The target is a bacterial HEAT repeat domain-containing protein, or possibly one domain of it: MHFWVVQNKTVPNEILEELTNSDEWRVRHMIASKNKITETIQKKLAIDREVLVRSSIARNKKVKLSVLLLLINDEDEEIRNMAKERIFKGEYNE

The starting design is a 64-residue minibinder: QMSIEEMAERFAFALISGDDDDDDDDFAEFKSSMSSESDRQEFIRYLAEKLRKYLIEKFSSASQ

This is the structural model for those sequences.
């Protein structure tokens, strides 16, 4: 292995933000599943048109309280219940 | 020095591979959705192409 092969394992936030604009839901779902995403990205994906993307945010281990508060009004019952349970248990960040 | 194409490929691979913080059940579910090497390579290629286009646009006005 060359000395320079140590790869940048952290993708810049600007790249993550751009990918949240992808028309392909699997890309947005991948971003929603990442723990190193900002509250801004979490909020954007919490109102995503694809239920699987919003569900990934609701399950995200690093989810912010402000984001869960968006999800308690989600049209999907399972997402609403998950968000309420995590808020009740204090299973969020901040 | 890294080309835009190489940079796009590195970012695409890093995204799919995840980092140390992404070693949990949520990211594992994402990775499992690409059950075959063919599916994985197709997704990587898709990401790299999108990133390459974005980086070209970002740096083609690289008077900055």

The site combines a hydrophobic surface, formed by the target's V11, P12, I15, L19, V27 and M30, with charged neighbors such as E14, R26, K34 and K36. The binder's three helices cover the hydrophobic part, while its aspartate-rich loop lies by the lysines. All structures and binding outcomes here are computational estimates, and none has been measured. Each round mutates the best binder so far, called the parent.

The first round makes M34F, for a large predicted gain. The binder's loop methionine has no steady contact, and the phenylalanine only grazes target R26. Nearby, however, binder D39 forms a salt bridge with R26 and binder F30 meets target H29, so the ring may help by settling its neighbors. M34F is carried forward.

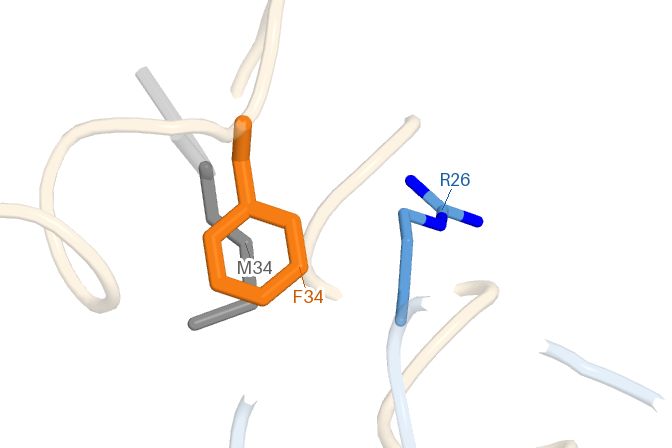
M34F beside target R26, with the old side chain gray, the new one orange and target residues blue. Only one of the repeated predictions is pictured each time, with dashes for its possible hydrogen bonds; the text follows the consensus of the predictions, so the two can differ.

With I16V+L51I+Y54F, the modelled interaction gets stronger. In helix 3, binder I51 touches target I15 as well as L19, and F54 adds target E14 to the tyrosine's contacts with I15 and E18. Position 16 still only brushes target M30. Closer hydrophobic packing around I15 is plausible, though no single mutation can take the credit. All three enter the parent.

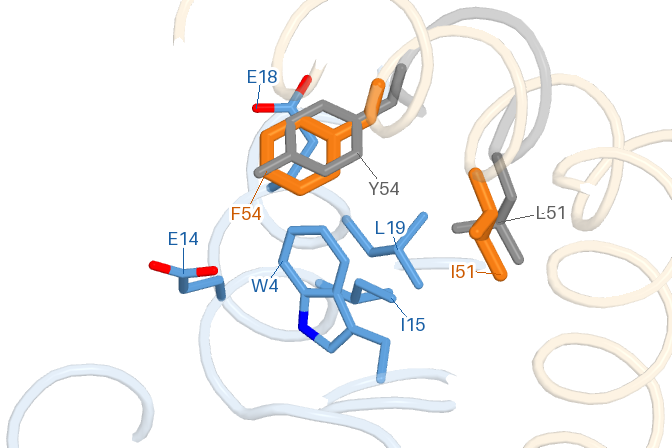
Y54F and L51I with target W4, E14, I15, E18 and L19.

E5K+Y46K+S61E leaves predicted binding about the same. Binder positions 5 and 61 have no steady contact before or after, while K46 gives up the tyrosine's hold on target E24 and V27. That contact seems dispensable in this combination. The parent stays.

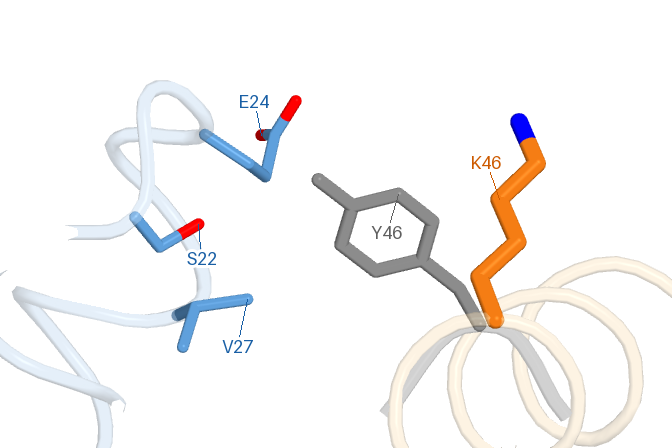
Y46K with target S22, E24 and V27.

Next, A14V+F54H+A62W makes no appreciable difference to the prediction and is set aside. Binder V14 sits more fully against target V11, and W62 finds no partner. H54 loses target I15 but hydrogen-bonds to E14, perhaps an even trade where hydrophobic and acidic surfaces meet.

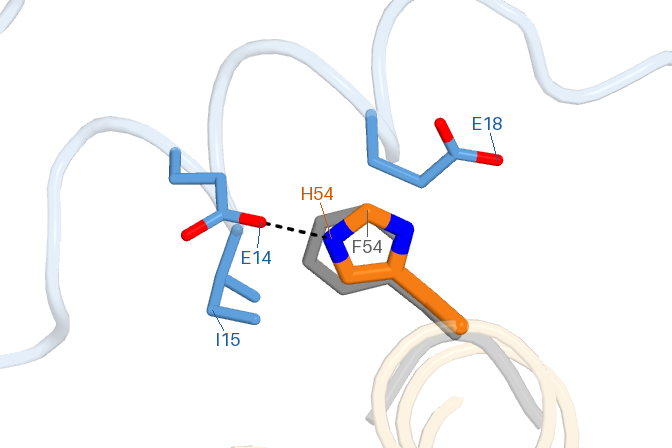
F54H with target E14, I15 and E18.

For F11T+D39E+F59A, the modelled interaction holds steady. In helix 1, the smaller T11 keeps target V11, loses P12 and I15, and hydrogen-bonds to W4. Binder E39 preserves the salt bridge to target R26, and position 59 remains out of contact. None is kept.

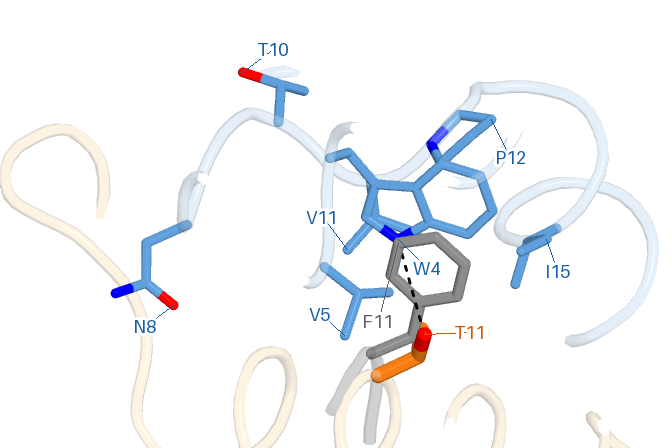
F11T with target W4, V5, N8, T10, V11, P12 and I15.

D26N is predicted to improve binding. The aspartate in helix 2 forms a salt bridge with target R59. The asparagine instead hydrogen-bonds to R59 and to the backbone of target S56, and rests against S33 and R59. An amide can donate hydrogen bonds as well as accept them, which may suit this spot better than another charge beside the acidic loop. D26N joins the parent.

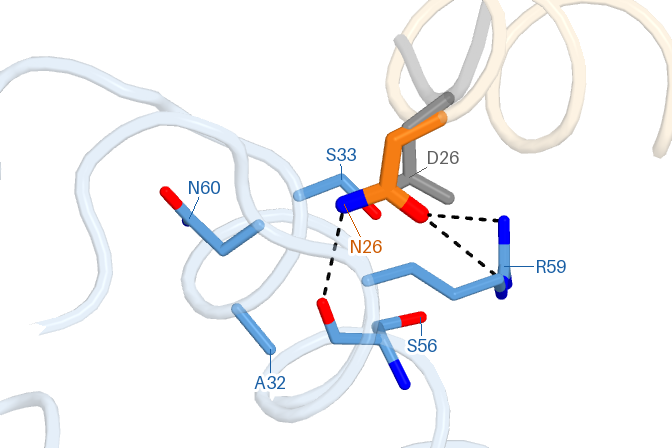
D26N with target A32, S33, S56, R59 and N60.

M7L brings neither a predicted gain nor a loss, and is dropped. The leucine reaches target W4 where the methionine has no steady contact, but this peripheral touch appears to add little.

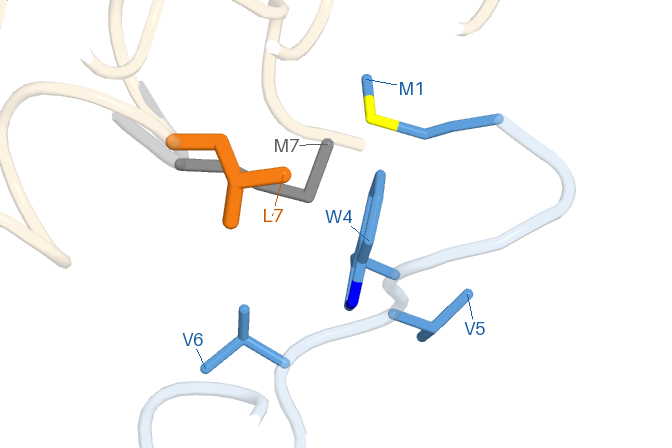
M7L with target M1, W4, V5 and V6.

F43D produces a large predicted loss and is rejected. The phenylalanine in helix 3 lies across target R26, V27 and M30, whereas the aspartate offers only a salt bridge to R26. Binder F27, F30 and F34 lose contacts too. The ring probably supports a whole aromatic cluster, which an ion pair cannot do.

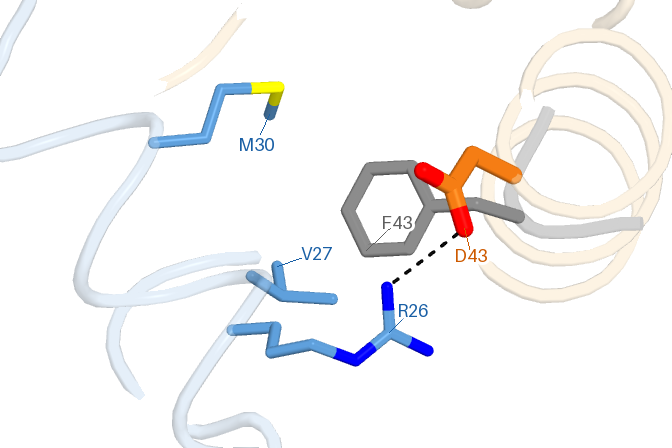
F43D with target R26, V27 and M30.

Under E29W+F30Q+D39E, the modelled interaction gets weaker. Binder W29 trades a salt bridge to target R59 for a hydrogen bond to H29 and contact with M30 and S33. Q30 loses the phenylalanine's contact with target H29 and M30, while E39 still pairs with R26. The pose shifts, rearranging the acidic loop's contacts. Removing the ring at 30 is a likely cause, but this round cannot isolate it. The parent stands.

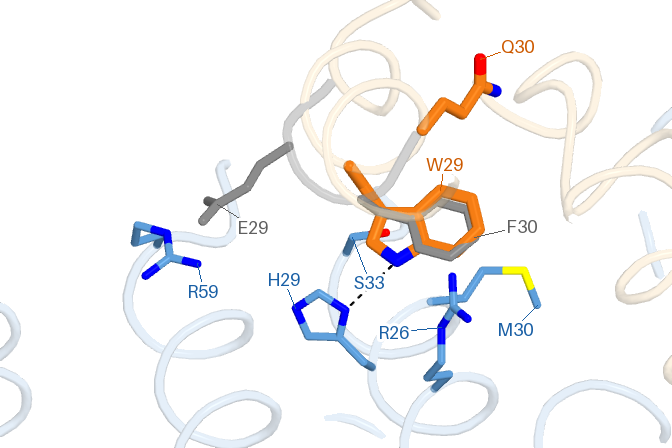
F30Q and E29W with target R26, H29, M30, S33 and R59.

L55I has no clear effect on predicted binding and is not adopted. The leucine skims target I15, while the isoleucine meets W4, as do binder F54 and F59. Again, extra contact with W4 seems to count for little.

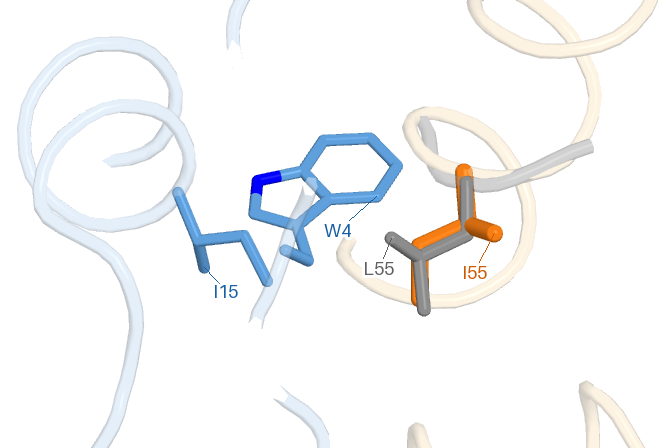
L55I with target W4 and I15.

After F34L, the prediction is essentially level. Leucine touches target R26 more lightly than the parent's ring, and the salt bridge from binder D39 disappears. Aromaticity at 34 therefore seems unnecessary, and the contacts do not fully explain the earlier gain over methionine. F34 stays.

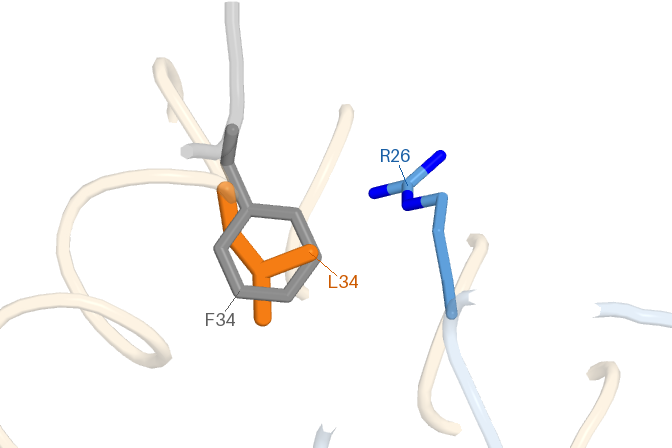
F34L beside target R26.

F11Y+L15F+F54L also leaves the modelled interaction much as it is. Binder Y11 exchanges target V11 for V6. F15 keeps target M30 but moves from V11 and K34 to P12, I15 and L16, and L54 leaves E14 and I15 for L19 while keeping E18. The hydrophobic surface apparently accepts more than one covering. The parent is retained.

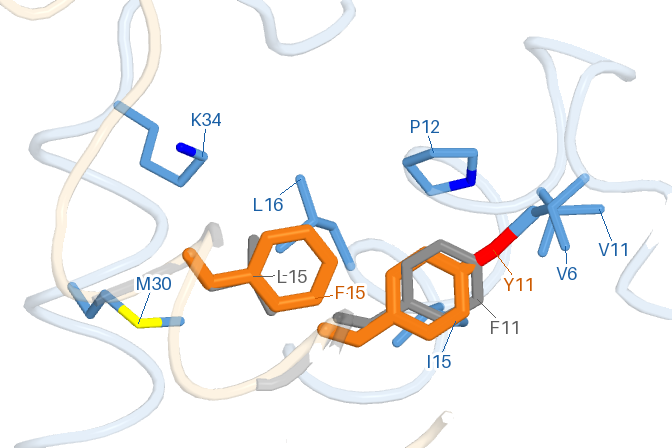
L15F and F11Y with target V6, V11, P12, I15, L16, M30 and K34.

F30H is predicted to impair binding severely and is discarded. Histidine loses the phenylalanine's contact with target H29 and M30 and only brushes S33, while binder F27 loses target K34. Together with the glutamine variant, this suggests that position 30 needs a hydrophobic side chain and that a polar ring will not do.

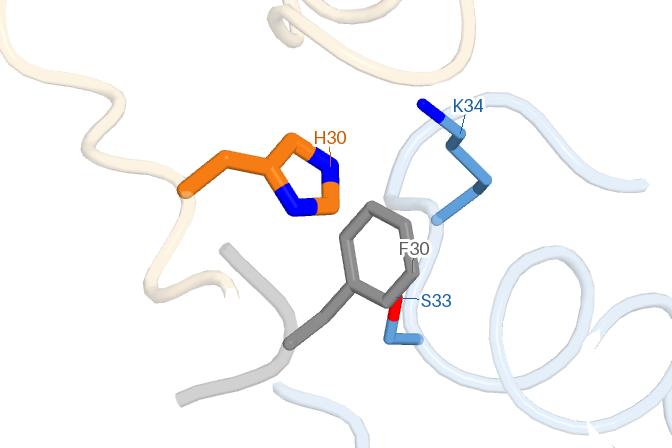
F30H with target S33 and K34, the old binder laid onto the new pose.

V16Y+I51M+K58Q gives a large predicted loss. Binder Y16 still only grazes target M30, and M51 keeps I15 and L19, but Q58 loses the salt bridge to target E14. That lost charge pair could be responsible, as could crowding by the tyrosine or the methionine's flexibility. None is carried forward.

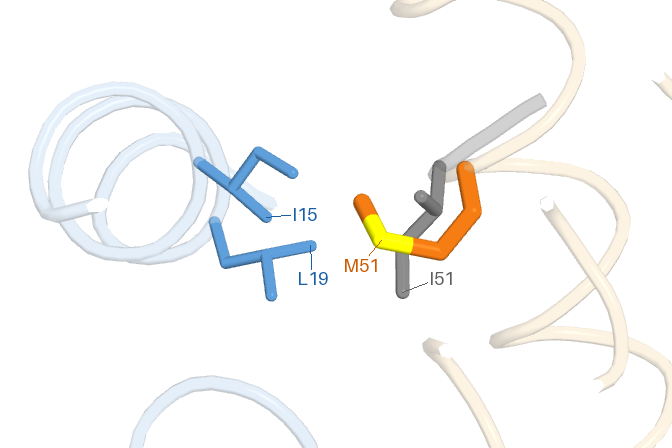
I51M with target I15 and L19.

With F11L+F43W+F59L, the modelled interaction gets much weaker. Binder L11 keeps only target V11, L59 reaches M1, and W43 touches the same residues as F43. Around it, binder F30 loses target H29 and D39 loses R26. Since the smaller threonine was tolerated at 11 in another combination, the bulky tryptophan disturbing its neighbors is a reasonable but unproven explanation. The parent is unchanged.

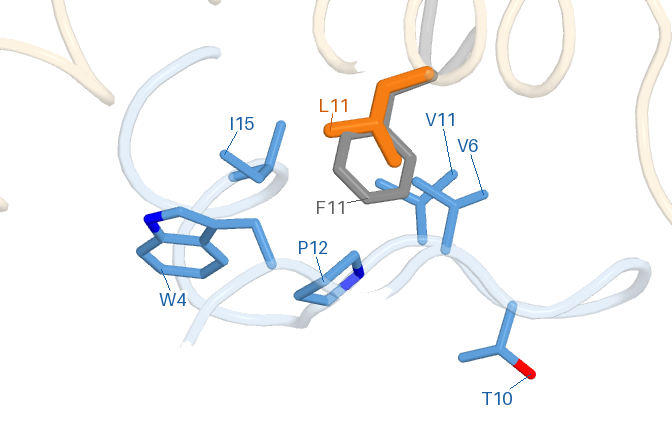
F11L with target W4, V6, T10, V11, P12 and I15.

F59Q leaves predicted binding where it is and is not kept. The phenylalanine has no steady contact and the glutamine just brushes target M1, consistent with a position outside the main interface.

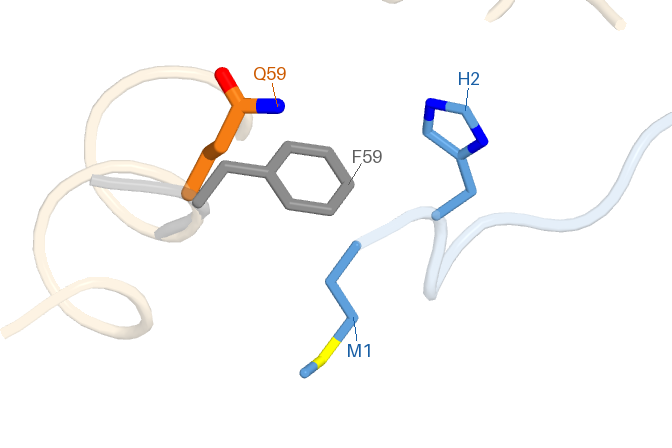
F59Q with target M1 and H2.

F11T+E29A+D39E yields no real predicted change, so the parent stays. Binder T11 again gives up target P12 and I15 and hydrogen-bonds to W4, and E39 keeps R26. A29 loses the salt bridge to target R59 at no evident cost, which points away from that bridge as the cause of the earlier loss involving E29W.

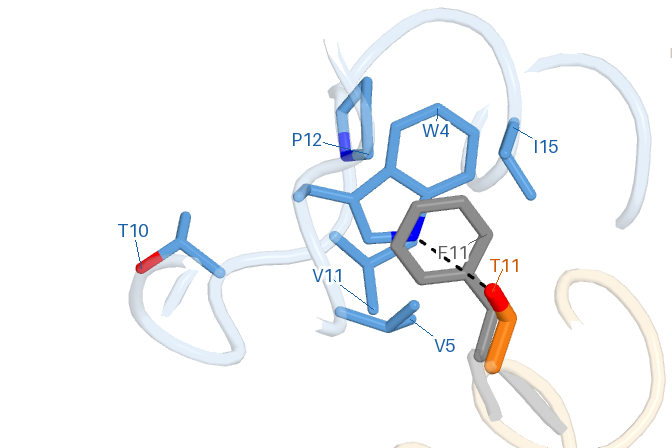
F11T with target W4, V5, T10, V11, P12 and I15.

The best design carries I16V+D26N+M34F+L51I+Y54F, has a confidently modelled interface, and shows a large predicted gain over the start: QMSIEEMAERFAFALVSGDDDDDDDNFAEFKSSFSSESDRQEFIRYLAEKIRKFLIEKFSSASQ

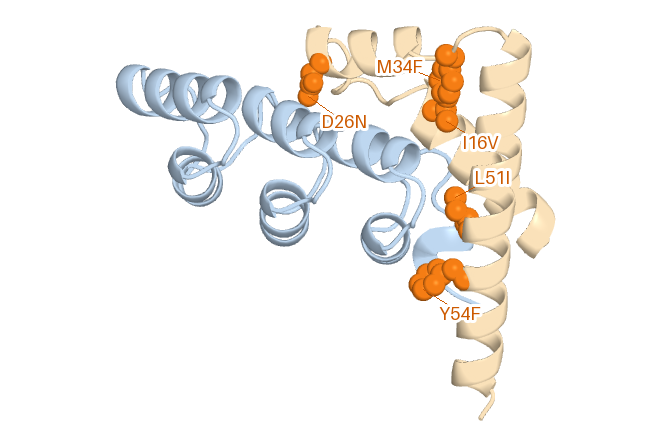
The final complex, with the target pale blue, the binder pale orange and side chains that differ from the start as orange spheres.

The predictions favor a binder built around phenylalanines at 30 and 43, covering target H29, M30, R26 and V27, with phenylalanine or leucine nearby at 34. They favor hydrophobic cover over target V11, I15 and L19, supplied by binder F11, L15, L47, I51 and F54, with some latitude at 11, 15 and 54. At binder position 26 they prefer asparagine to aspartate, hydrogen-bonded to target R59 and the S56 backbone. Around the rim, the best model pairs the acidic loop with target K34 and K61, and binder K58 with target E14, though neither pairing is tested alone.

The clearest things to avoid are polar side chains at binder position 30 and aspartate at 43. Tryptophan at 43 and the combination V16Y+I51M+K58Q also call for caution, while extra contacts with target M1 or W4 bring no predicted benefit.